# Nanobody design against Cas2

The target is the bacterial CRISPR-associated endoribonuclease Cas2.

Target sequence: MRDLILNKYELMWMMVLFDLPVIEKKERKDATEFRKFLLDNGFSMVQYSIYTKLFSGKDACEKYYKMIHDNLPTKGKVDIITITDRQYGNIISYNAGEKRQKKQPEQFLLF

Starting nanobody, numbered sequentially along the chain: EVQLQASGGGFVQPGGSLRLSCAASGSTYPLALLGWFRQAPGKEREFVSAIKTIYRPRSYYADSVKGRFTISRDNSKNTVYLQMNSLRAEDTATYYCAPADLADSDDDYDYWGQGTQVTVSS

Modelled complex:
């Protein structure tokens, strides 16, 4: 019950992840324009193709869902993930060096 | 700030192979989505191949090079490679590497640098 009230006003992170084609010149221009659109609307790059923005609640996120939908590129994939600020703070990050890149293979895949 | 240096070109007979390298000095950011482009004299620059190394990693190839060229990244060396096999005369061009999503942006200056010459001739 209290969780429903907190969810309404809980700080939210919107993460926009995109995988856009780059073979044709128009595709590359469209990718650049979409990236600039996100930056112009208050998103920040976390990693290449991954942009985030903090929102004051779920309702604020809904306005941006529509805005992003109306500005989608014509090709490719755009995924939108919304998580709470607590979930964002619990992100586990590893910074293994390139030279020590283990056979992340089966062990990570079995996760 | 960030420099991309293409190298590894040369003269080769038809059917031969070459491996091109694109090395980044400074930041590795441009290698996250790096493209190879080529330009023969009197022709427009054309897309050859690209590699995306983060979030849904994948490789892209122009139809004219599919099956003959392979793009890869050496994570330990900040370098992207283009392995070119079964080379043909029509592959003769100057080859350039650039961040693929910025390469034809009207909003920025040219990222193309000097490139590396590949000549396929008997």
């Amino acid at each position: 019950m209290r969780d429903l009230i907190l969810n309404k006003y809980e700080l939210m992170w919107m993460m926009v992840l995109f995988d856009l084609p780059v073979i044709e010149k128009k595709e590359r221009k469209d990718a650049t324009e979409f990236r600039k659109f996100l930056l112009d609307n208050g998103f920040s790059m976390v990693q290449y193709s991954i942009y985030t923005k903090l929102f004051s609640g779920k309702d604020a996120c809904e306005k941006y869902y529509k805005m992003i939908h109306d500005n989608l590129p014509t090709k490719g994939k755009v995924d939108i993930i919304t998580i709470t600020d607590r979930q964002y703070g619990n992100i586990i990050s590893y910074n293994a060096g390139e030279k020590r890149q283990k056979k992340q293979p089966e062990q990570f895949l079995l996760f | 700030e960030v420099q991309l240096q293409a190298s590894g070109g040369g003269f080769v007979q038809p059917g031969g192979s070459l491996r091109l390298s694109c090395a980044a000095s400074g930041s590795t950011y441009p290698l996250a989505l790096l493209g190879w482009f080529r330009q023969a004299p009197g022709k427009e620059r054309e897309f050859v191949s690209a590699i995306k190394t983060i979030y849904r990693p994948r490789s892209y190839y122009a139809d004219s090079v599919k099956g003959r060229f392979t793009i890869s990244r050496d994570n330990s060396k900040n370098t992207v490679y283009l392995q070119m096999n079964s080379l043909r005369a029509e592959d003769t061009a100057t080859y350039y590497c650039a961040p693929a999503d910025l390469a034809d942006s009207d909003d920025d200056y040219d990222y193309w640098g000097q490139g590396t010459q590949v000549t396929v001739s008997s």

All structures and binding effects here are model predictions, so experiments might show something different.

## Round 1: Tyr55Ser

Tyr55Ser in CDR2 is predicted to destabilize the complex greatly. Tyrosine lies against target Leu17, Phe18 and Asp19 and hydrogen-bonds to Asp79. Serine probably lacks the bulk and reach for either job, and the variant cannot be placed reliably.

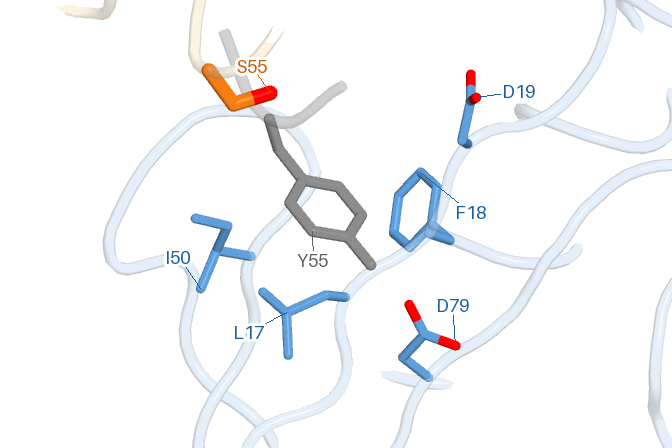
Tyr55Ser on the earlier pose, near target Leu17, Phe18 and Asp79, with the old side chain gray, the new one orange and target residues blue. In every panel, a dashed line is a polar contact in that particular model; the text goes by what most predictions agree on, which may be fewer bonds.

## Round 2: Ala100Pro + Ala103Trp

Ala100Pro + Ala103Trp in CDR3 gives a predicted gain and becomes the running best. The binder shifts, and Pro100 trades alanine's contact with target Val22 for Tyr48 and a backbone hydrogen bond to Arg35. Ala103 only grazed target Arg28; tryptophan covers it and Val22, with a backbone hydrogen bond to Arg28. Added buried surface and a stiffer loop could both help.

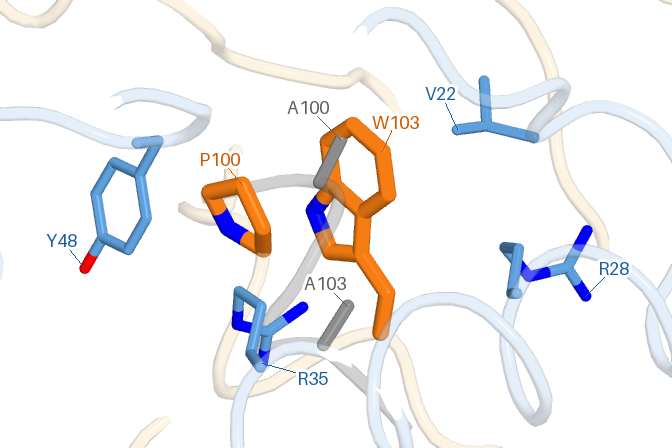
Ala100Pro + Ala103Trp in the new pose, with target Val22, Arg28, Arg35 and Tyr48.

## Round 3: Tyr29Phe + Trp103Ala

With Tyr29Phe + Trp103Ala, predicted binding is reduced. As the pose shifts, CDR1 residue 29 moves from target Gln107 to Met45 and Gln47. Alanine gives up tryptophan's hold on target Val22 and Arg28, a likely cost, though not one tested alone.

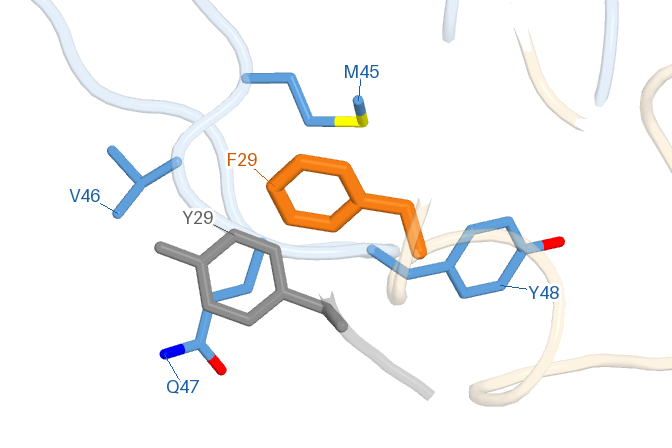
Tyr29Phe in the new pose, near target Met45 and Gln47.

## Round 4: Leu31Phe + Tyr55Gln + Asp101Glu + Ser105Tyr

Leu31Phe + Tyr55Gln + Asp101Glu + Ser105Tyr brings a large predicted loss. No dependable pose emerges. Leu31 and Ser105 had little or no contact, while Asp101 hydrogen-bonded to target Tyr48. Given round 1, removing the Tyr55 ring from target Leu17 and Phe18 is the leading suspect.

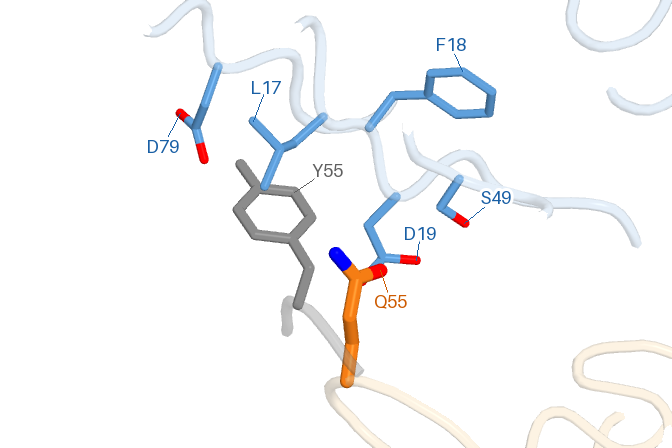
Tyr55Gln near target Leu17, Phe18 and Asp79.

## Round 5: Asp101Leu + Ser105Gly

Asp101Leu + Ser105Gly in CDR3 is predicted to destabilize the complex. Leucine cannot make aspartate's hydrogen bond to target Tyr48, and only brushes it and Arg35. Residue 105 stays clear of the target. A nonpolar group near arginine, or a loop loosened by glycine, could be responsible.

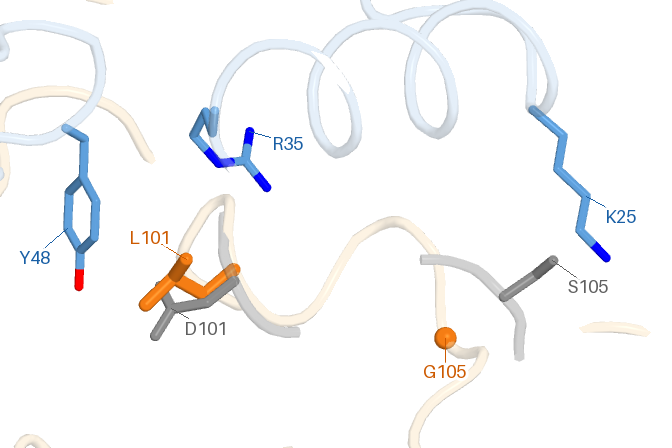
Asp101Leu + Ser105Gly with target Lys25, Arg35 and Tyr48.

## Round 6: Thr28Gln + Asp101Glu

After Thr28Gln + Asp101Glu, predicted binding is essentially unchanged. CDR1 residue 28 loses a faint contact with target Asn95. Glu101 drops the bond to target Tyr48 and skims Arg35 and Met45, suggesting that this bond is dispensable when the negative charge remains.

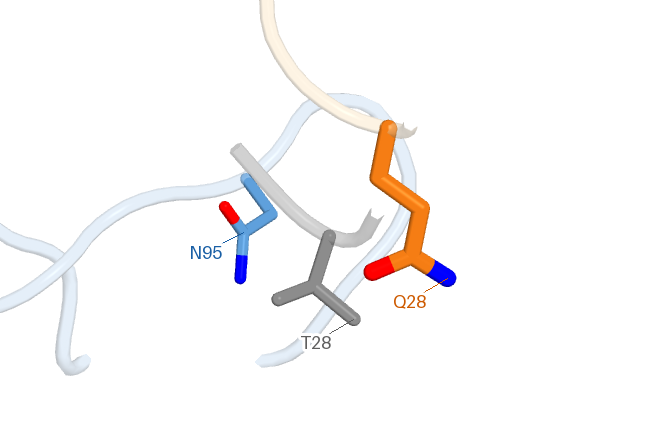
Thr28Gln near target Asn95.

## Round 7: Pro30Phe + Ala32Gly + Lys52Glu + Ile54Leu

For Pro30Phe + Ala32Gly + Lys52Glu + Ile54Leu, the predicted loss is large, and the binder's placement becomes uncertain. Pro30, Ala32 and Ile54 all met target Gln47, and Lys52 formed a salt bridge with target Asp19. Glutamate would repel that aspartate, a plausible cause among several.

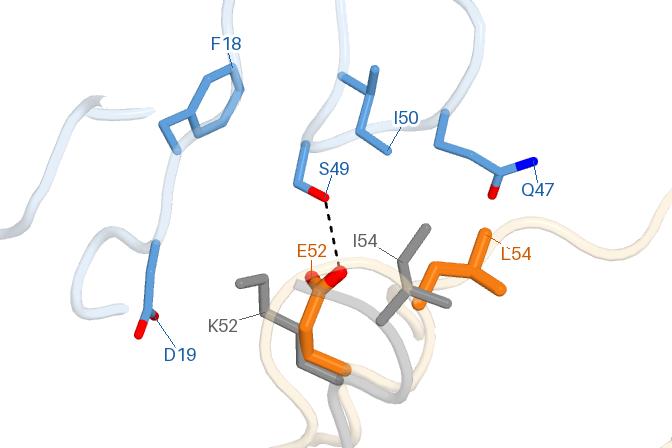
Lys52Glu + Ile54Leu near target Asp19, Gln47 and Ile50.

## Round 8: Leu31His + Tyr55Arg + Pro99Met + Trp103Gln

Leu31His + Tyr55Arg + Pro99Met + Trp103Gln sharply reduces predicted binding. Leu31 was peripheral, but Tyr55 covered target Leu17 and Phe18, Pro99 met Tyr48, and Trp103 covered Val22 and Arg28. Flexible replacements probably cannot match those ring surfaces, though without a trustworthy pose the cause stays open.

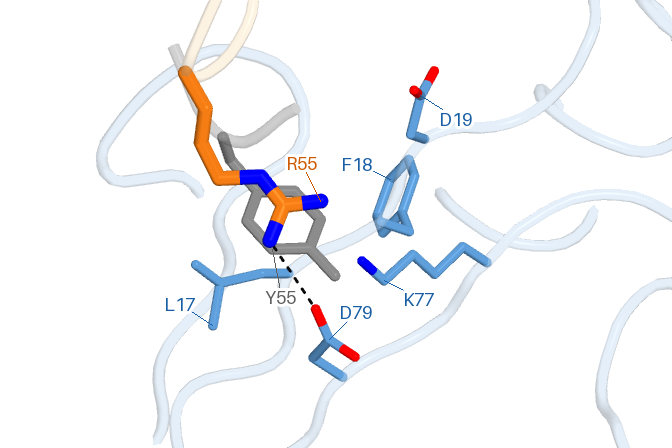
Tyr55Arg near target Leu17, Phe18 and Asp79.

## Round 9: Leu31Asn + Arg56Trp

Leu31Asn + Arg56Trp leaves predicted binding about level. Asn31 loses leucine's glancing contacts with target Gln47 and Tyr48. In CDR2, Trp56 stays against target Asp19 but gives up arginine's Lys77 contact and Asp79 salt bridge. Relief from repulsion by Lys77 may offset the lost bridge.

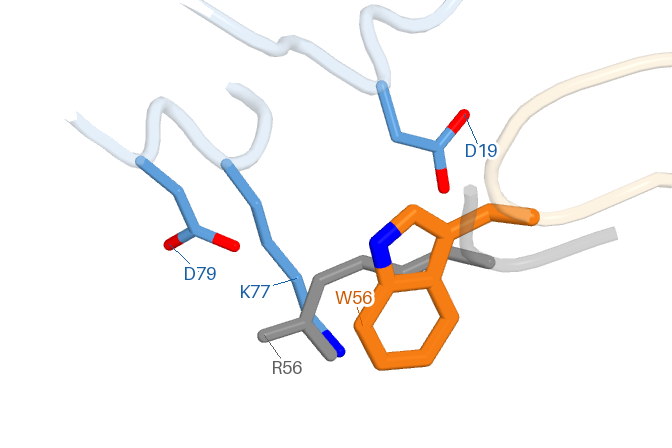
Arg56Trp with target Asp19, Lys77 and Asp79.

## Round 10: Asp101Glu

Asp101Glu alone produces no appreciable predicted change. The longer acid leaves target Tyr48, as does binder Pro99, and lightly meets target Arg35. As in round 6, either acid seems acceptable here.

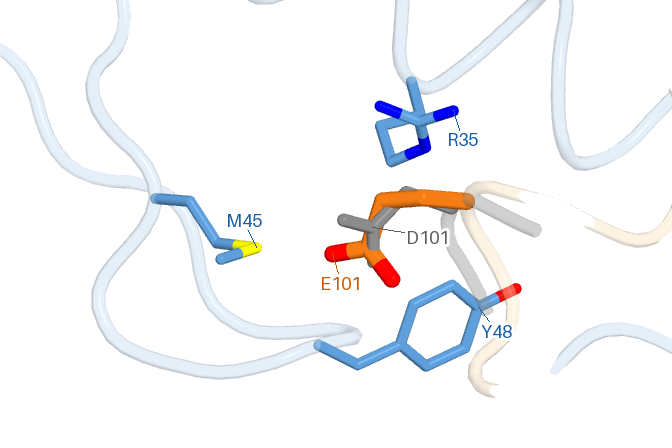
Asp101Glu with target Arg35, Met45 and Tyr48.

## Round 11: Tyr29Ser + Arg56His + Asp101Glu + Asp104Asn

Tyr29Ser + Arg56His + Asp101Glu + Asp104Asn is predicted to stabilize the complex, and all are carried forward. His56 exchanges the salt bridge to target Asp79 for a hydrogen bond to Lys77, a pairing that may suit a largely neutral side chain. Asn104 rests against target Lys29, where aspartate only grazed Thr32. Ser29 lets go of target Gln107. Glu101, again near target Arg35, made no difference alone; the other contributions cannot be separated.

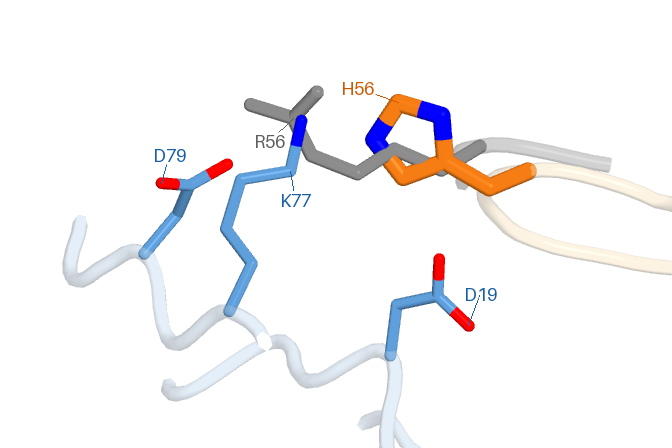
Arg56His with target Asp19, Lys77 and Asp79.

## Round 12: Ile54Leu

Ile54Leu in CDR2 results in a predicted loss. Leucine keeps the contact with target Gln47 but loses Ile50, and binder Pro100 loses its backbone bond to target Arg35. New hydrogen bonds elsewhere apparently do not compensate. With only the branching altered, the site seems sensitive to shape.

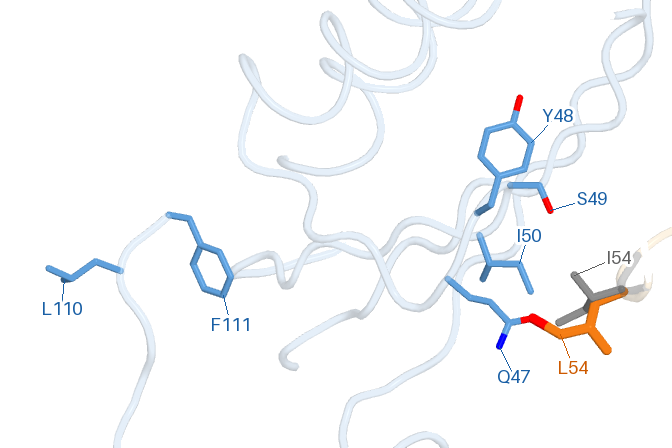
Ile54Leu near target Gln47, Ser49 and Ile50.

## Round 13: Ala32Tyr + Arg58Tyr

Predicted binding falls steeply with Ala32Tyr + Arg58Tyr, and no pose is well defined. Ala32 in CDR1 sat at the edge of target Gln47 and Tyr48, where a ring may not fit. Tyrosine also cannot reproduce the salt bridge from CDR2 Arg58 to target Asp19. Either could matter.

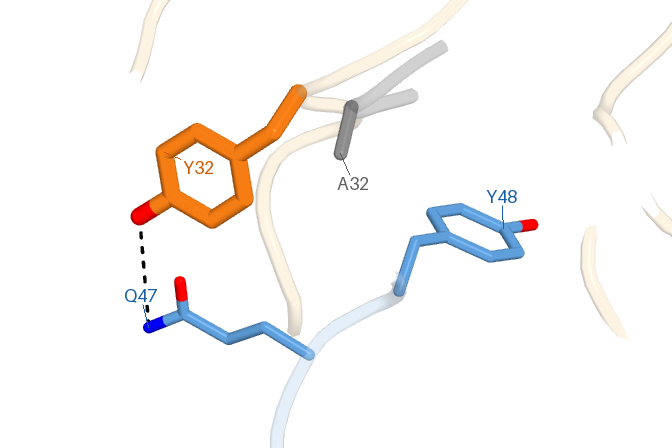
Ala32Tyr beside target Gln47 and Tyr48.

## Round 14: Ile54Asp

Ile54Asp yields a large predicted gain and becomes the running best. Isoleucine offered only nonpolar contact with target Gln47 and Ile50. Aspartate hydrogen-bonds to the backbone of target Tyr48 and Ser49 and to the Ser49 side chain, probably satisfying donors that neither isoleucine nor leucine could. Elsewhere, binder Glu101 gains a salt bridge with target Arg35 and Tyr60 bonds to the target's Leu20 backbone, while Lys52 and Pro100 lose their backbone-mediated bonds.

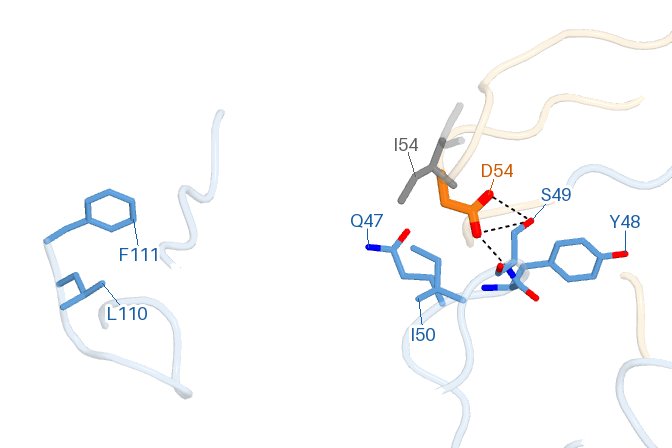
Ile54Asp with target Gln47, Tyr48, Ser49 and Ile50.

## Round 15: Thr28Met + Asp54Asn + His56Lys + Asn104Gln

Thr28Met + Asp54Asn + His56Lys + Asn104Gln is predicted to destabilize the complex strongly. Residue 28 remains out of contact. Asn54 still hydrogen-bonds in the same area but loses aspartate's charge and its bond to the target's Ser49 backbone. Lys56 pairs with target Asp79 yet sits near positive Lys77. Gln104 loses asparagine's bonds to target Arg28 and Thr32, and the Glu101 salt bridge disappears. The cost may be shared.

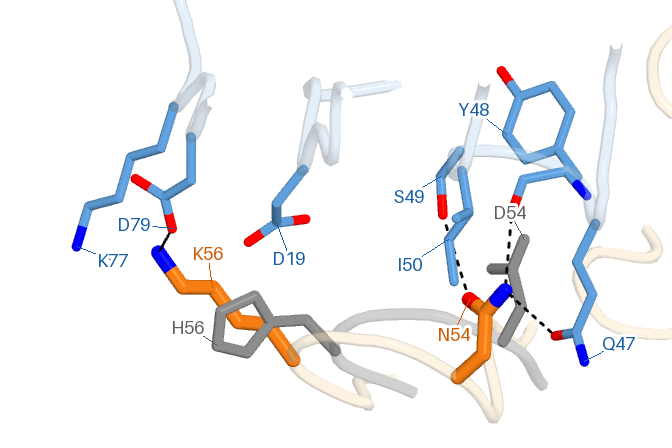
Asp54Asn + His56Lys near target Tyr48, Ser49, Lys77 and Asp79.

## Round 16: Asn104Asp

With Asn104Asp, predicted binding holds steady, and asparagine is kept. Aspartate touches target Lys29 and Thr32 but lacks the hydrogen bonds to Thr32 and the Arg28 backbone. Attraction to this basic helix may make up the difference.

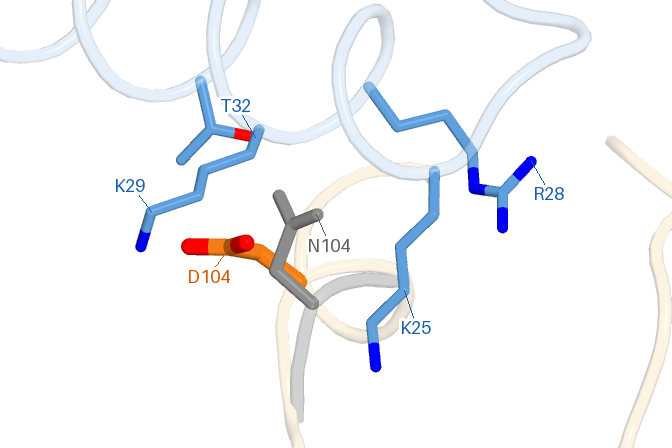
Asn104Asp with target Lys25, Arg28, Lys29 and Thr32.

## Round 17: Tyr55His + His56Gly

Tyr55His + His56Gly causes a large predicted loss. The pose shifts, yet His55 retains tyrosine's contacts with target Leu17, Phe18 and Ile50 and the bond to Asp79. Gly56 largely loses touch with target Asp19. Contacts alone hardly explain so big a drop; a smaller ring and a more flexible loop may contribute.

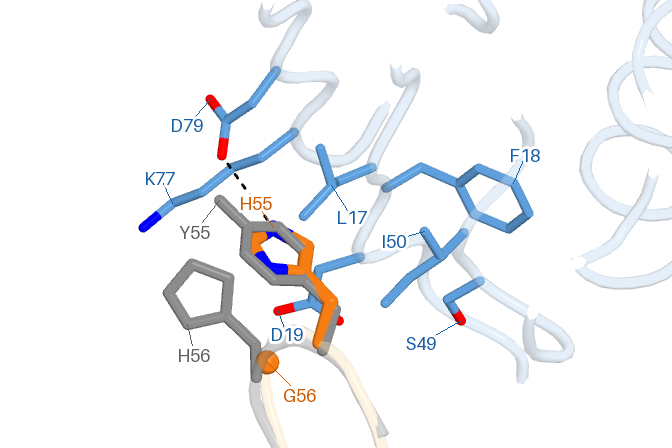
Tyr55His + His56Gly near target Leu17, Phe18, Asp19 and Asp79.

## Round 18: Leu33Trp + His56Arg + Arg58Gln + Asp106Ile

Under Leu33Trp + His56Arg + Arg58Gln + Asp106Ile, predicted binding is greatly reduced. In CDR1, Trp33 extends beyond leucine's partner, target Tyr48, to Phe18, Arg35 and Ser49. Arg56 leaves target Asp19 to pair with Asp79, Gln58 replaces the Asp19 salt bridge with a hydrogen bond, and residue 106 stays off the target. Binder Glu101 and Tyr60 lose their links to target Arg35 and Leu20. Crowding by tryptophan and weaker pairing with Asp19 are possible causes.

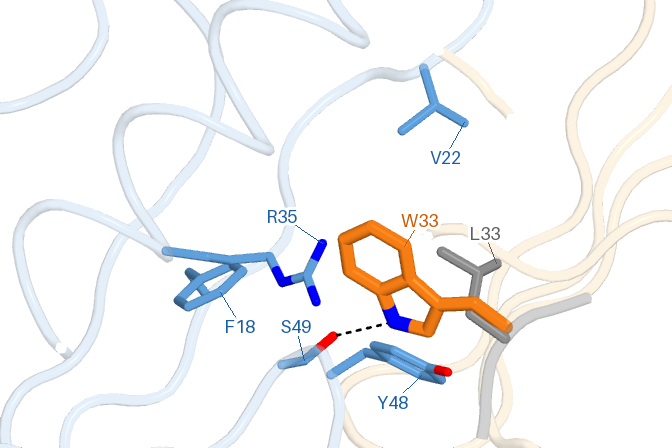
Leu33Trp with target Phe18, Arg35, Tyr48 and Ser49.

## What the predictions favor

The best design comes from round 14 and carries Tyr29Ser + Ile54Asp + Arg56His + Ala100Pro + Asp101Glu + Ala103Trp + Asp104Asn. It is a large predicted gain over the start, with a confidently modelled interface.

Final sequence: EVQLQASGGGFVQPGGSLRLSCAASGSTSPLALLGWFRQAPGKEREFVSAIKTDYHPRSYYADSVKGRFTISRDNSKNTVYLQMNSLRAEDTATYYCAPPELWNSDDDYDYWGQGTQVTVSS

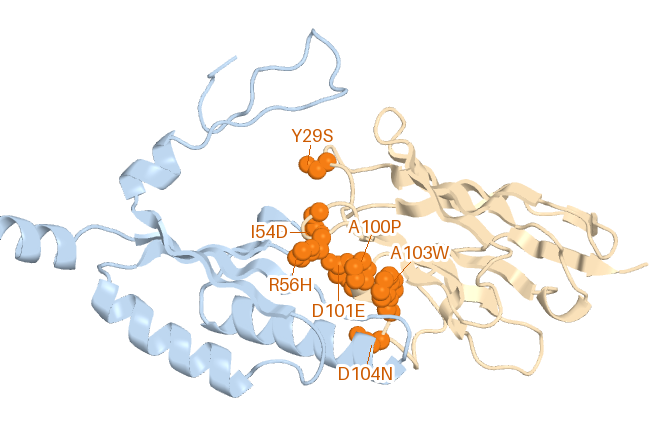
The final complex, with the target pale blue, the binder pale orange and side chains that differ from the start as orange spheres.

In CDR2, the predictions favor aspartate at 54 to accept hydrogen bonds from target Tyr48 and Ser49, and tyrosine at 55 to cover Leu17 and Phe18 while reaching Asp79. These have the clearest single-mutation support. Binder Lys52 and Arg58 supply positive charge beside target Asp19, while position 56 does not appear to need a salt bridge.

In CDR3, they favor Pro100 against target Tyr48 together with Trp103 over Val22 and Arg28, an acid at 101 near Arg35, and asparagine or aspartate at 104. Framework Phe37, Phe47 and Tyr60, never varied, add aromatic contacts with target Arg28, Ile23 and Val22.

The predictions argue against replacing binder Tyr55 or using leucine at 54. On weaker evidence from combined mutations, they also disfavor losing the positive charges at 52 and 58, shrinking Trp103, putting leucine at 101, or adding bulky rings at 32 and 33.